The binder covers a patch of loops and short helical stretches on its target, a flavin reductase like domain-containing protein from a Chloroflexota bacterium. Structures and binding effects described here are computed, not measured.

Target sequence: MVLIIFQMIMNDQNLKDAWAAFPTGVSIITSKDFHGECHGMTANSIMSFSIDPPLVLISVAKSRESNILIKKHRKFGLNILNSDQNEIANFYSAPSEKKIINKINWDLVKYNEVYLISNSLVKMACNVVKQYDHADHTLFIGSVFKLEVEKRKPLIWYDRKYAELV

Starting sequence of the 65-residue minibinder: MKITEEDKEFARQMAKDAVAGDKKAPAKLYYFMKRRAKEDNEEFSDDDYYEIMKFMSDEIRKLAQ

Folding the sequences together gives this model.
């Protein structure tokens, strides 16, 4: 029974359902866009990689604008959102047109050509030190050169909706 | 690869689709270019991808004005 059920659920939708059951934080991966302004992409495909040296890993689909922007600029920001920042998560998950033309209601800060989102739970400015293409994704390993952490409740993504810790 | 006028016309359509709310327009452009490069026995390089995606981004800006 259990093995048959497990085998019967191996398809695209079942894999998506499996990941929906895994609660994560919510992050914005930031980079320079085609015109030197801030580009952002809502993501949860991030991982701590090493403390010393301070390294993070992100996974970005090759079909996403951020993929080629990070490859070109060799830098990215990693902004972990707090529970008050779901509007920011929604904005950077919107279609490209809305991100290109709409004004943002929050402040950015800039460190050595990396845009970061002010008042995030965590913000990290990174230089790309390695990248690996596989299938339809690129893994980027970033060396953290600026780190700020705030004491706030994290924004949570679970079961395809925003949540917060209680 | 050599980016053709037909590639640019597809990118213009993807810009229109993006303005109309298609979140997948960037991905559709990526896979179109990748398929065309494979069919023509050419390489779809990072520089080619940057160029055509910039073209689409500029077209979105024009349409949004």
């Amino acid at each position: 029974m259990v093995l048959i059920i497990f085998q019967m659920i191996m398809n695209d939708q079942n894999l998506k359902d499996a990941w929906a059951a895994f609660p994560t934080g919510v992050s914005i991966i930031t980079s320079k866009d085609f015109h030197g302004e801030c580009h952002g992409m809502t993501a949860n495909s991030i991982m701590s990689f090493s403390i010393d040296p301070p390294l993070v890993l992100i996974s970005v689909a090759k079909s996403r604008e951020s993929n080629i922007l990070i490859k070109k600029h060799r830098k990215f920001g990693l902004n972990i959102l707090n529970s008050d920042q779901n509007e920011i998560a929604n904005f950077y998950s919107a279609p490209s047109e809305k991100k290109i033309i709409n004004k943002i209601n929050w402040d950015l800060v800039k460190y050595n050509e990396v845009y970061l989102i002010s008042n995030s739970l965590v913000k990290m400015a990174c230089n790309v030190v390695k990248q690996y293409d596989h299938a339809d994704h690129t893994l980027f390993i970033g060396s953290v050169f600026k780190l700020e952490v705030e004491k706030r409740k994290p924004l949570i993504w679970y079961d395809r909706k925003y949540a917060e810790l209680v | 690869m050599k980016i053709t006028e037909e590639d640019k016309e597809f990118a213009r359509q993807m810009a229109k689709d993006a303005v109309a709310g298609d979140k997948k327009a960037p991905a559709k452009l990526y896979y179109f270019m990748k398929r065309r490069a494979k069919e023509d026995n050419e390489e779809f390089s990072d520089d080619d991808y940057y160029e055509i995606m910039k073209f689409m981004s500029d077209e979105i800006r024009k349409l949004a004005q």

The target presents Phe34 and His35 on one loop, Lys62 and Ser63 on another, and helical residues including Glu65, Ile68, Glu97 and Ile100. Each round makes substitutions in the binder and is compared with the baseline, the best design so far.

## Round 1

Q: What does Val19→Thr do in the binder's first helix?

A: Predicted affinity is about the same, so the baseline stays. Valine rests against the target's Glu97, while the similarly sized but more polar threonine only grazes it. That contact seems to contribute little.

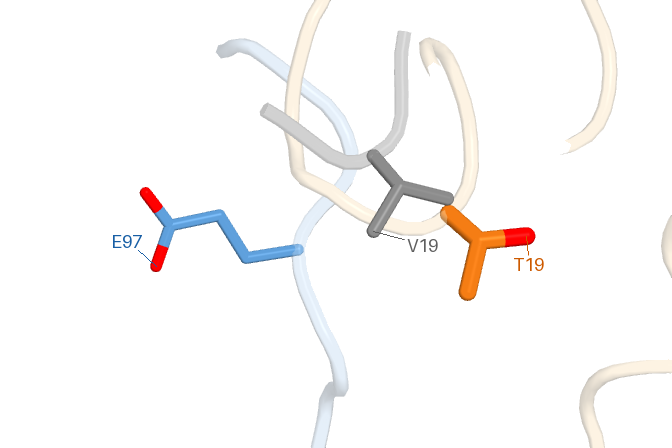
Val19→Thr beside the target's Glu97, with the old side chain gray, the new one orange and target residues blue. Throughout, dashed lines are the polar contacts of just the one model drawn; the text goes by what most predictions agree on, which may be fewer bonds.

## Round 2

Q: How does Tyr49→Ile, in the third helix, fare?

A: Predicted affinity increases, and this becomes the baseline. Tyrosine hydrogen-bonds to the target's backbone at Lys62 and Ser63 and touches Lys62 and Ile68. Isoleucine keeps only the hydrophobic contact with Ile68. Elsewhere, the binder's Tyr31 gains a hydrogen bond to the target's Asp136, and its Met53 leaves Glu65. A smaller side chain may let the binder settle differently.

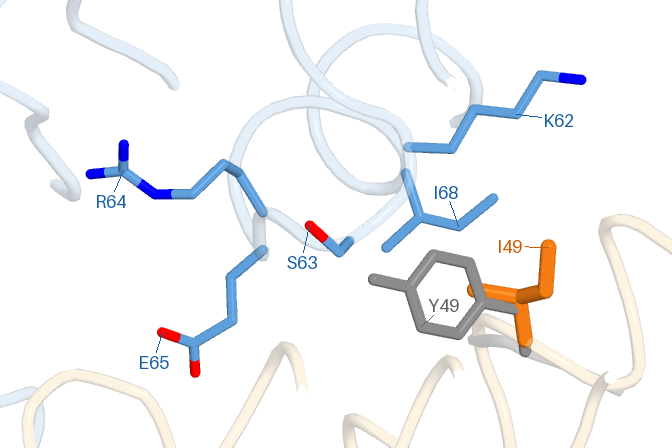
Tyr49→Ile with the target's Lys62, Ser63 and Ile68.

## Round 3

Q: What follows from pairing Met53→Val with Ala64→Phe in the third helix?

A: Predicted affinity is lower, and both are dropped. Valine keeps methionine's contact with the target's Phe34 and adds Glu65; phenylalanine meets Ile101, as alanine does. However, the binder's Pro26 loses Glu65, its Tyr31 loses Ser63, and its Arg61 stops hydrogen-bonding to His35. Either substitution could be disturbing the fit.

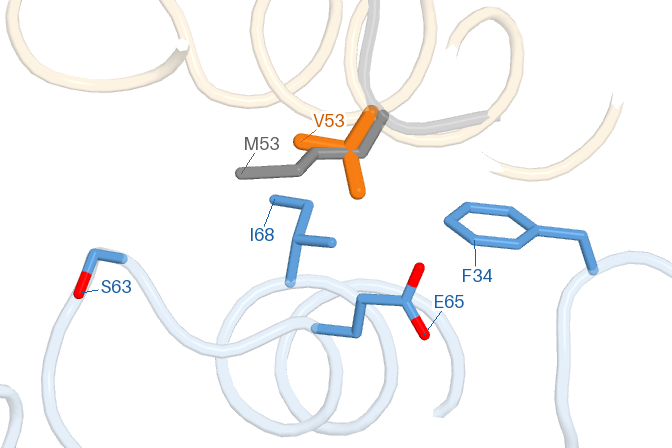
Met53→Val with the target's Phe34 and Glu65.

## Round 4

Q: What is the effect of Tyr50→Lys in the same helix?

A: Predicted affinity decreases sharply, so tyrosine stays. Its ring lies against the target's Phe34, Ile68 and Lys72, whereas the lysine variant cannot be placed on the target with confidence. Probably this largely hydrophobic spot needs the ring's broad surface, and a positive charge near Lys72 may add repulsion.

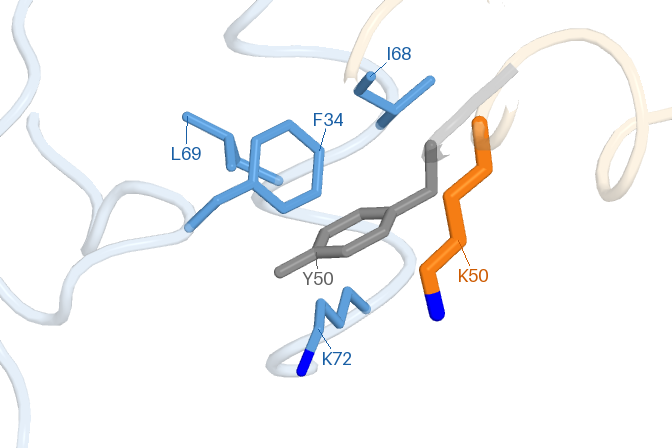
Tyr50→Lys with the target's Phe34, Ile68 and Lys72.

## Round 5

Q: Farther along that helix, what does Arg61→Tyr do?

A: It leaves predicted affinity essentially unchanged and is not kept. Arginine forms salt bridges with the target's Asp33 and Glu37, hydrogen-bonds to His35 and touches Ile100. Tyrosine simply leans against His35. Either the ring compensates, or the charge pairs are worth little, as is common where water competes for them.

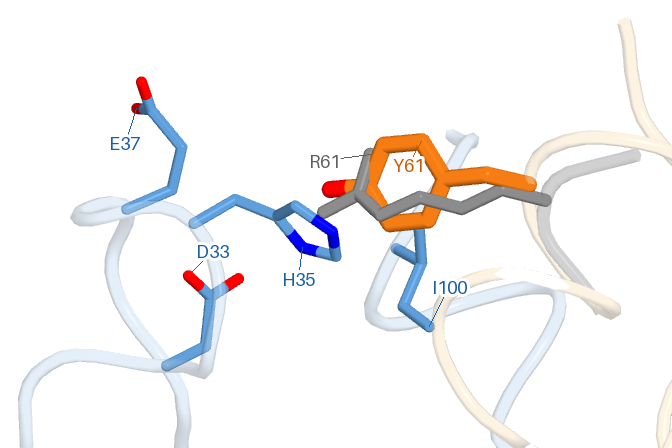
Arg61→Tyr with the target's Asp33, His35, Glu37 and Ile100.

## Round 6

Q: How does Asp58→Ser, also in the third helix, compare?

A: Predicted affinity holds steady, and the baseline stands. Aspartate hydrogen-bonds to the target's His35, which serine hardly reaches. The binder's Arg61 also loses its hydrogen bond to His35, but its Ser57 gains one, suggesting that the histidine can switch partners cheaply.

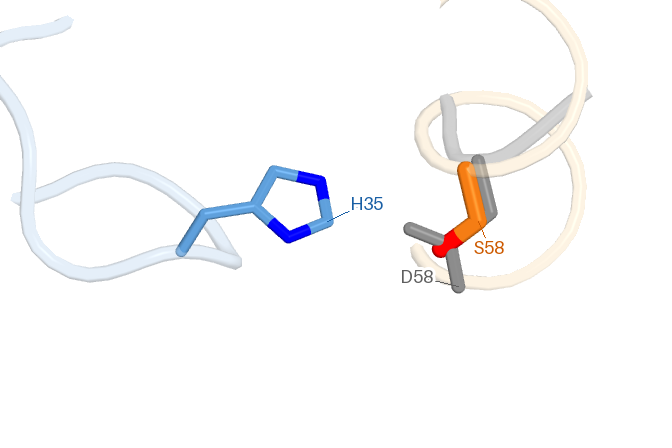
Asp58→Ser beside the target's His35.

## Round 7

Q: What happens with Ile49→Gln and Met53→Tyr, one helical turn apart?

A: Predicted affinity is higher, and both enter the baseline. Glutamine keeps the contact with the target's Ile68 and adds a hydrogen bond to the Lys62 backbone. Tyrosine retains Phe34, reaches Glu65 and hydrogen-bonds to the Ser63 backbone. The binder's Tyr31 gives up Ser63 and Asp136. A closer fit to the target's loop is a plausible reason, but neither substitution can be credited alone.

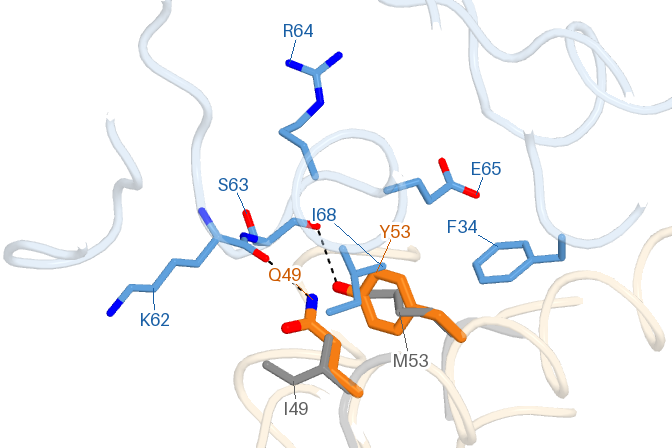
Ile49→Gln and Met53→Tyr with the target's Phe34, Lys62, Ser63, Glu65 and Ile68.

## Round 8

Q: What does Tyr53→Phe, which removes a hydroxyl, do?

A: There is no real change in predicted affinity, and tyrosine remains. Phenylalanine cannot hydrogen-bond to the target's Ser63 backbone, yet it still touches Phe34, Ser63 and Glu65. The ring appears to supply most of what this position offers.

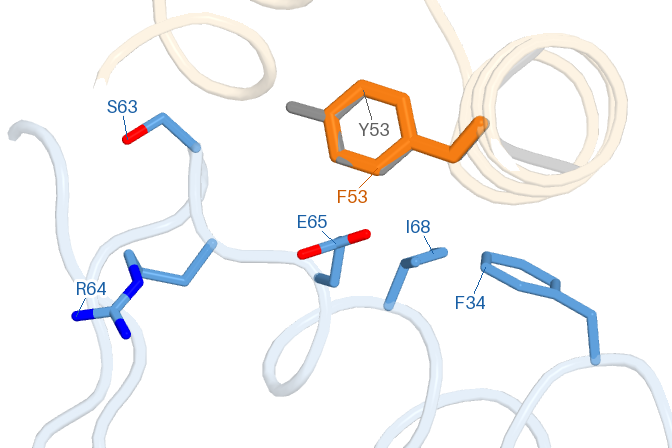
Tyr53→Phe with the target's Phe34, Ser63 and Glu65.

## Round 9

Q: Next door, how does Lys54→Ile fare?

A: Predicted affinity decreases, so lysine is retained. Both side chains lie against the target's Phe34, and the contacts do not explain the difference. Isoleucine's branched shape may suit the spot less well than lysine's long, flexible chain.

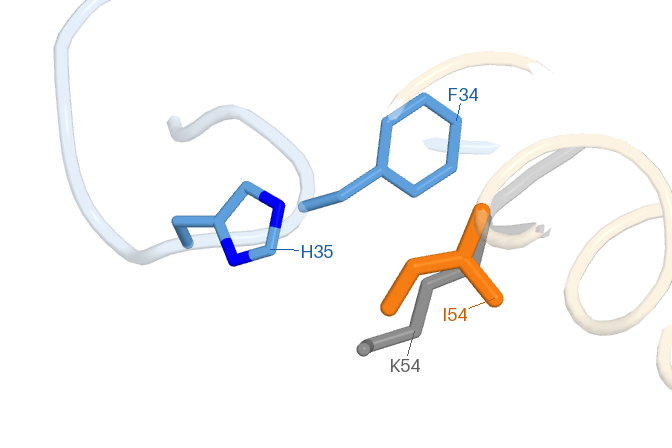
Lys54→Ile with the target's Phe34 and His35.

## Round 10

Q: What comes of Lys23→Leu, in a loop, together with Asp58→Glu?

A: The pair has lower predicted affinity and is discarded. Leucine keeps lysine's contact with the target's Pro95 and adds Ala94. Glutamate loses aspartate's hydrogen bond to His35, the binder's Ser57 picks one up, and its Arg61 leaves Ile100. Serine at 58 loses the same bond harmlessly, so that alone is an unlikely cause, and the two substitutions cannot be separated.

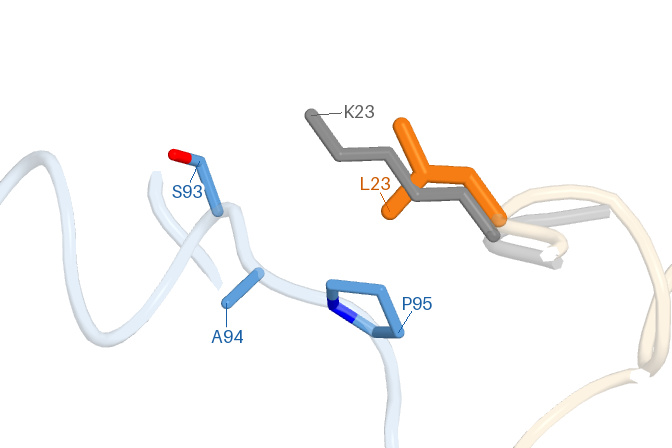
Lys23→Leu with the target's Ala94 and Pro95.

## Round 11

Q: What does Phe32→Tyr do in the second helix?

A: Predicted affinity stays level, as does the baseline. Neither ring makes lasting contact with the target, so the added hydroxyl presumably has nothing there to engage.

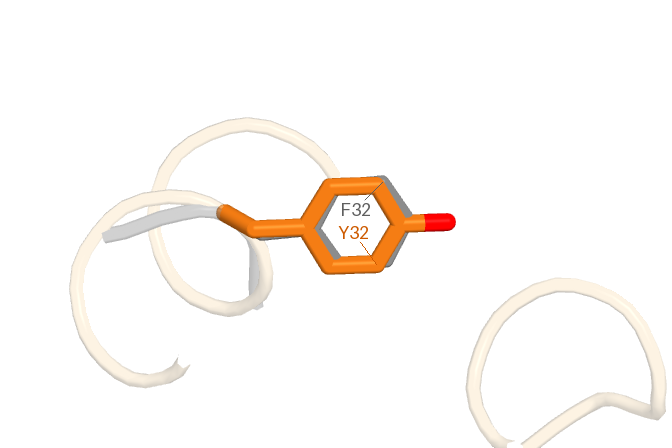
Phe32→Tyr, with no target residue close enough to draw.

## Round 12

Q: How do Gln49→Ile and Arg61→Gln fare together?

A: Predicted affinity is much lower, and neither is kept. Isoleucine retains the target's Ile68 but loses the hydrogen bond to the Lys62 backbone. Glutamine at 61 holds His35 but loses Ile100 and the Asp33 salt bridge. The binder's Ile60 also leaves Ile100, while its Ser57 gains a hydrogen bond to His35. Earlier baselines tolerate both Ile49 and the loss of Arg61, so the cost may depend on the neighboring Tyr53, on glutamine at 61, or on loosening two places at once.

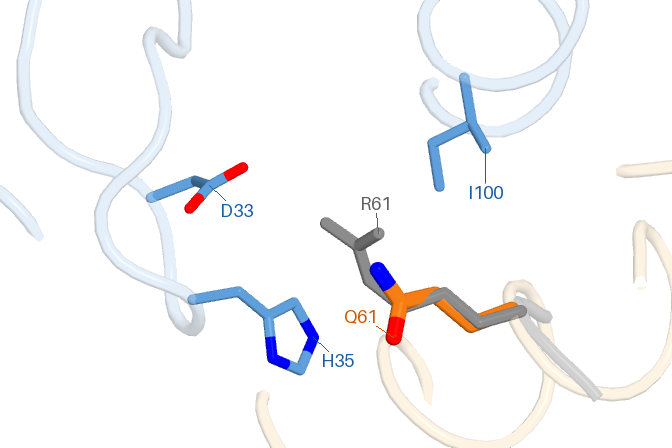
Arg61→Gln with the target's Asp33, His35 and Ile100.

## Round 13

Q: What is the result of Gly21→Glu, in the loop after the first helix?

A: Predicted affinity is much the same, and glycine stays. Glycine just brushes the target's Pro95, whereas glutamate lies along Lys98 and forms a salt bridge with it. Any benefit may be offset by losing glycine's backbone freedom.

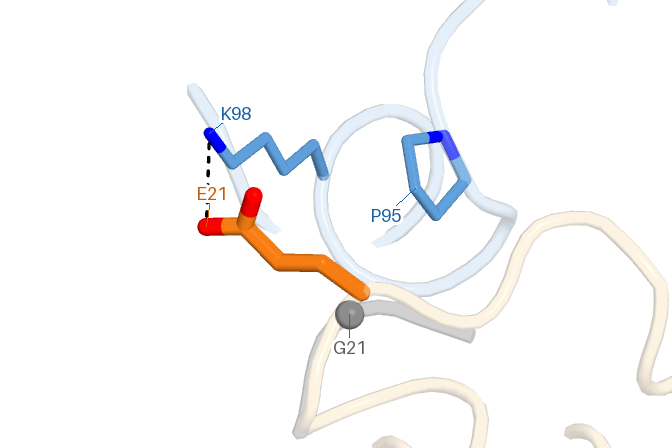
Gly21→Glu with the target's Pro95 and Lys98.

## Round 14

Q: And Gly21→Tyr?

A: Here predicted affinity decreases, so the baseline is unchanged. Tyrosine touches the target's Lys98 and hydrogen-bonds to it, more contact than glycine makes. Perhaps it constrains the loop as glutamate would, without a charge pair to repay the cost.

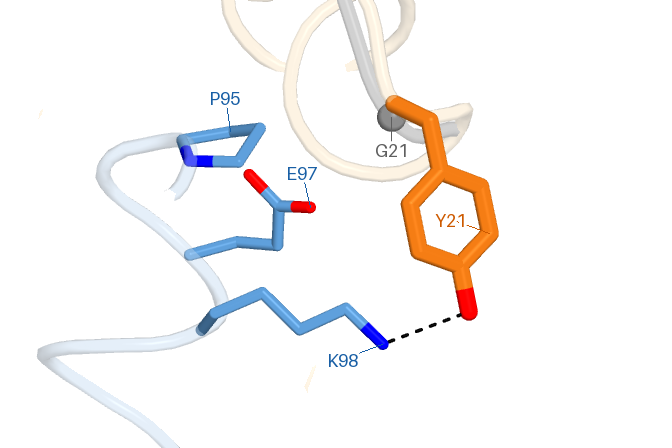
Gly21→Tyr with the target's Pro95, Glu97 and Lys98.

## Round 15

Q: In the second helix, what does Tyr30→Lys do?

A: Predicted affinity decreases steeply, and tyrosine is kept. The ring covers the target's Lys62 and Ser63, while lysine only skims Lys62. The binder's Gln49 and Tyr53 lose their hydrogen bonds to that loop's backbone, and its Val19 leaves Glu97. New links, a salt bridge from the binder's Asp47 to Lys72 and a hydrogen bond from its Lys54 to the Phe34 backbone, evidently do not compensate.

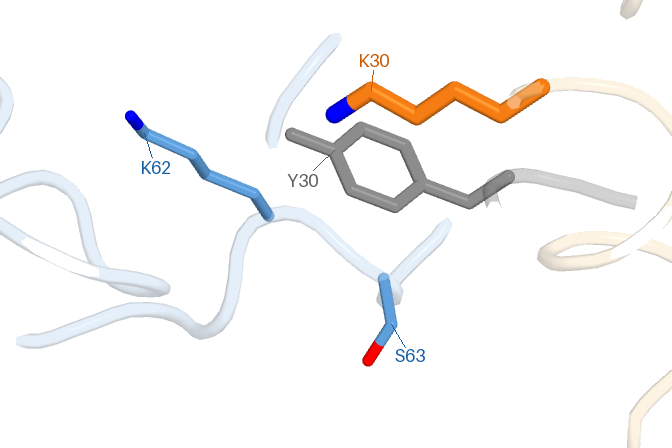
Tyr30→Lys with the target's Lys62 and Ser63.

## Round 16

Q: How does the opposite charge, Tyr30→Glu, compare with the baseline?

A: Predicted affinity is again far lower, and the substitution is dropped. Glutamate makes no sustained contact with the target, despite the nearby Lys62, and the same contacts of the binder's Val19, Gln49 and Tyr53 disappear. Since both charges are costly, the likely cause is losing a ring that seats the binder against this loop.

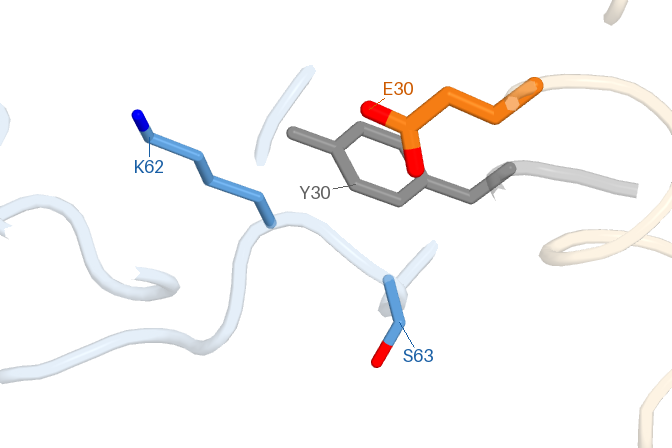
Tyr30→Glu with the target's Lys62 and Ser63.

## Round 17

Q: What does Pro26→Phe do, early in the second helix?

A: Predicted affinity increases, making this the new baseline. Proline touches only the target's Glu65; phenylalanine keeps that contact and extends to Ser96, although the binder's Arg61 no longer rests against His35. The larger ring probably fills space between two parts of the target surface.

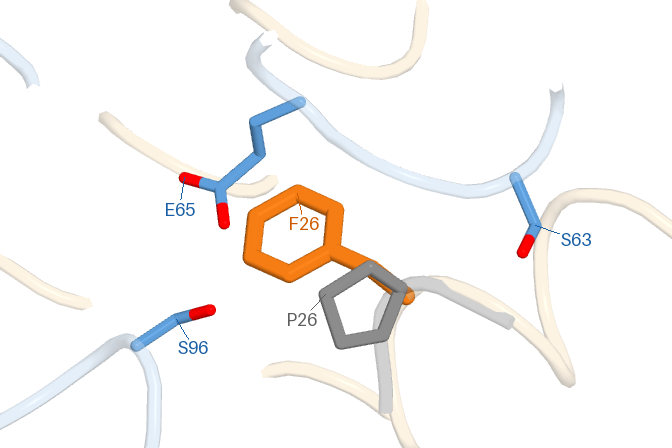
Pro26→Phe with the target's Ser63, Glu65 and Ser96.

## What the target wants

The best design carries Pro26→Phe, Tyr49→Gln and Met53→Tyr. Its predicted affinity is far higher than the starting design's, and its interface is modelled with confidence.

Its sequence: MKITEEDKEFARQMAKDAVAGDKKAFAKLYYFMKRRAKEDNEEFSDDDQYEIYKFMSDEIRKLAQ

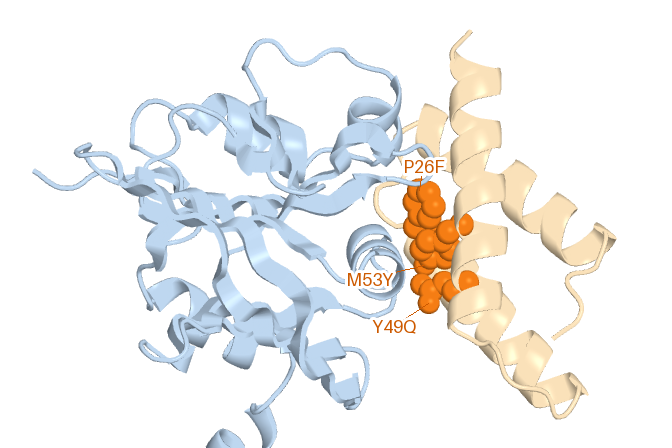
The whole final complex, with the target pale blue, the binder pale orange and side chains that differ from the start as orange spheres.

The predictions favor aromatic rings at the heart of the binder's interface. Tyr50 covers the target's Phe34, Ile68 and Lys72; Tyr30 covers Lys62 and Ser63; tyrosine or phenylalanine at 53 spans Phe34, Ser63 and Glu65; and Phe26 reaches from Glu65 to Ser96. Alongside Tyr53, they favor glutamine at 49, which touches Ile68 and hydrogen-bonds to the Lys62 backbone.

The binder's positions 19, 58 and 61 each tolerate the single substitution tried alone there, and extra contacts from 21 to the target's Lys98 bring no predicted gain. Above all, the predictions argue against a charged side chain at 30, lysine at 50, and pairing Ile49 with Gln61. They also disfavor isoleucine at 54, tyrosine at 21, and the pairs Val53 with Phe64 and Leu23 with Glu58.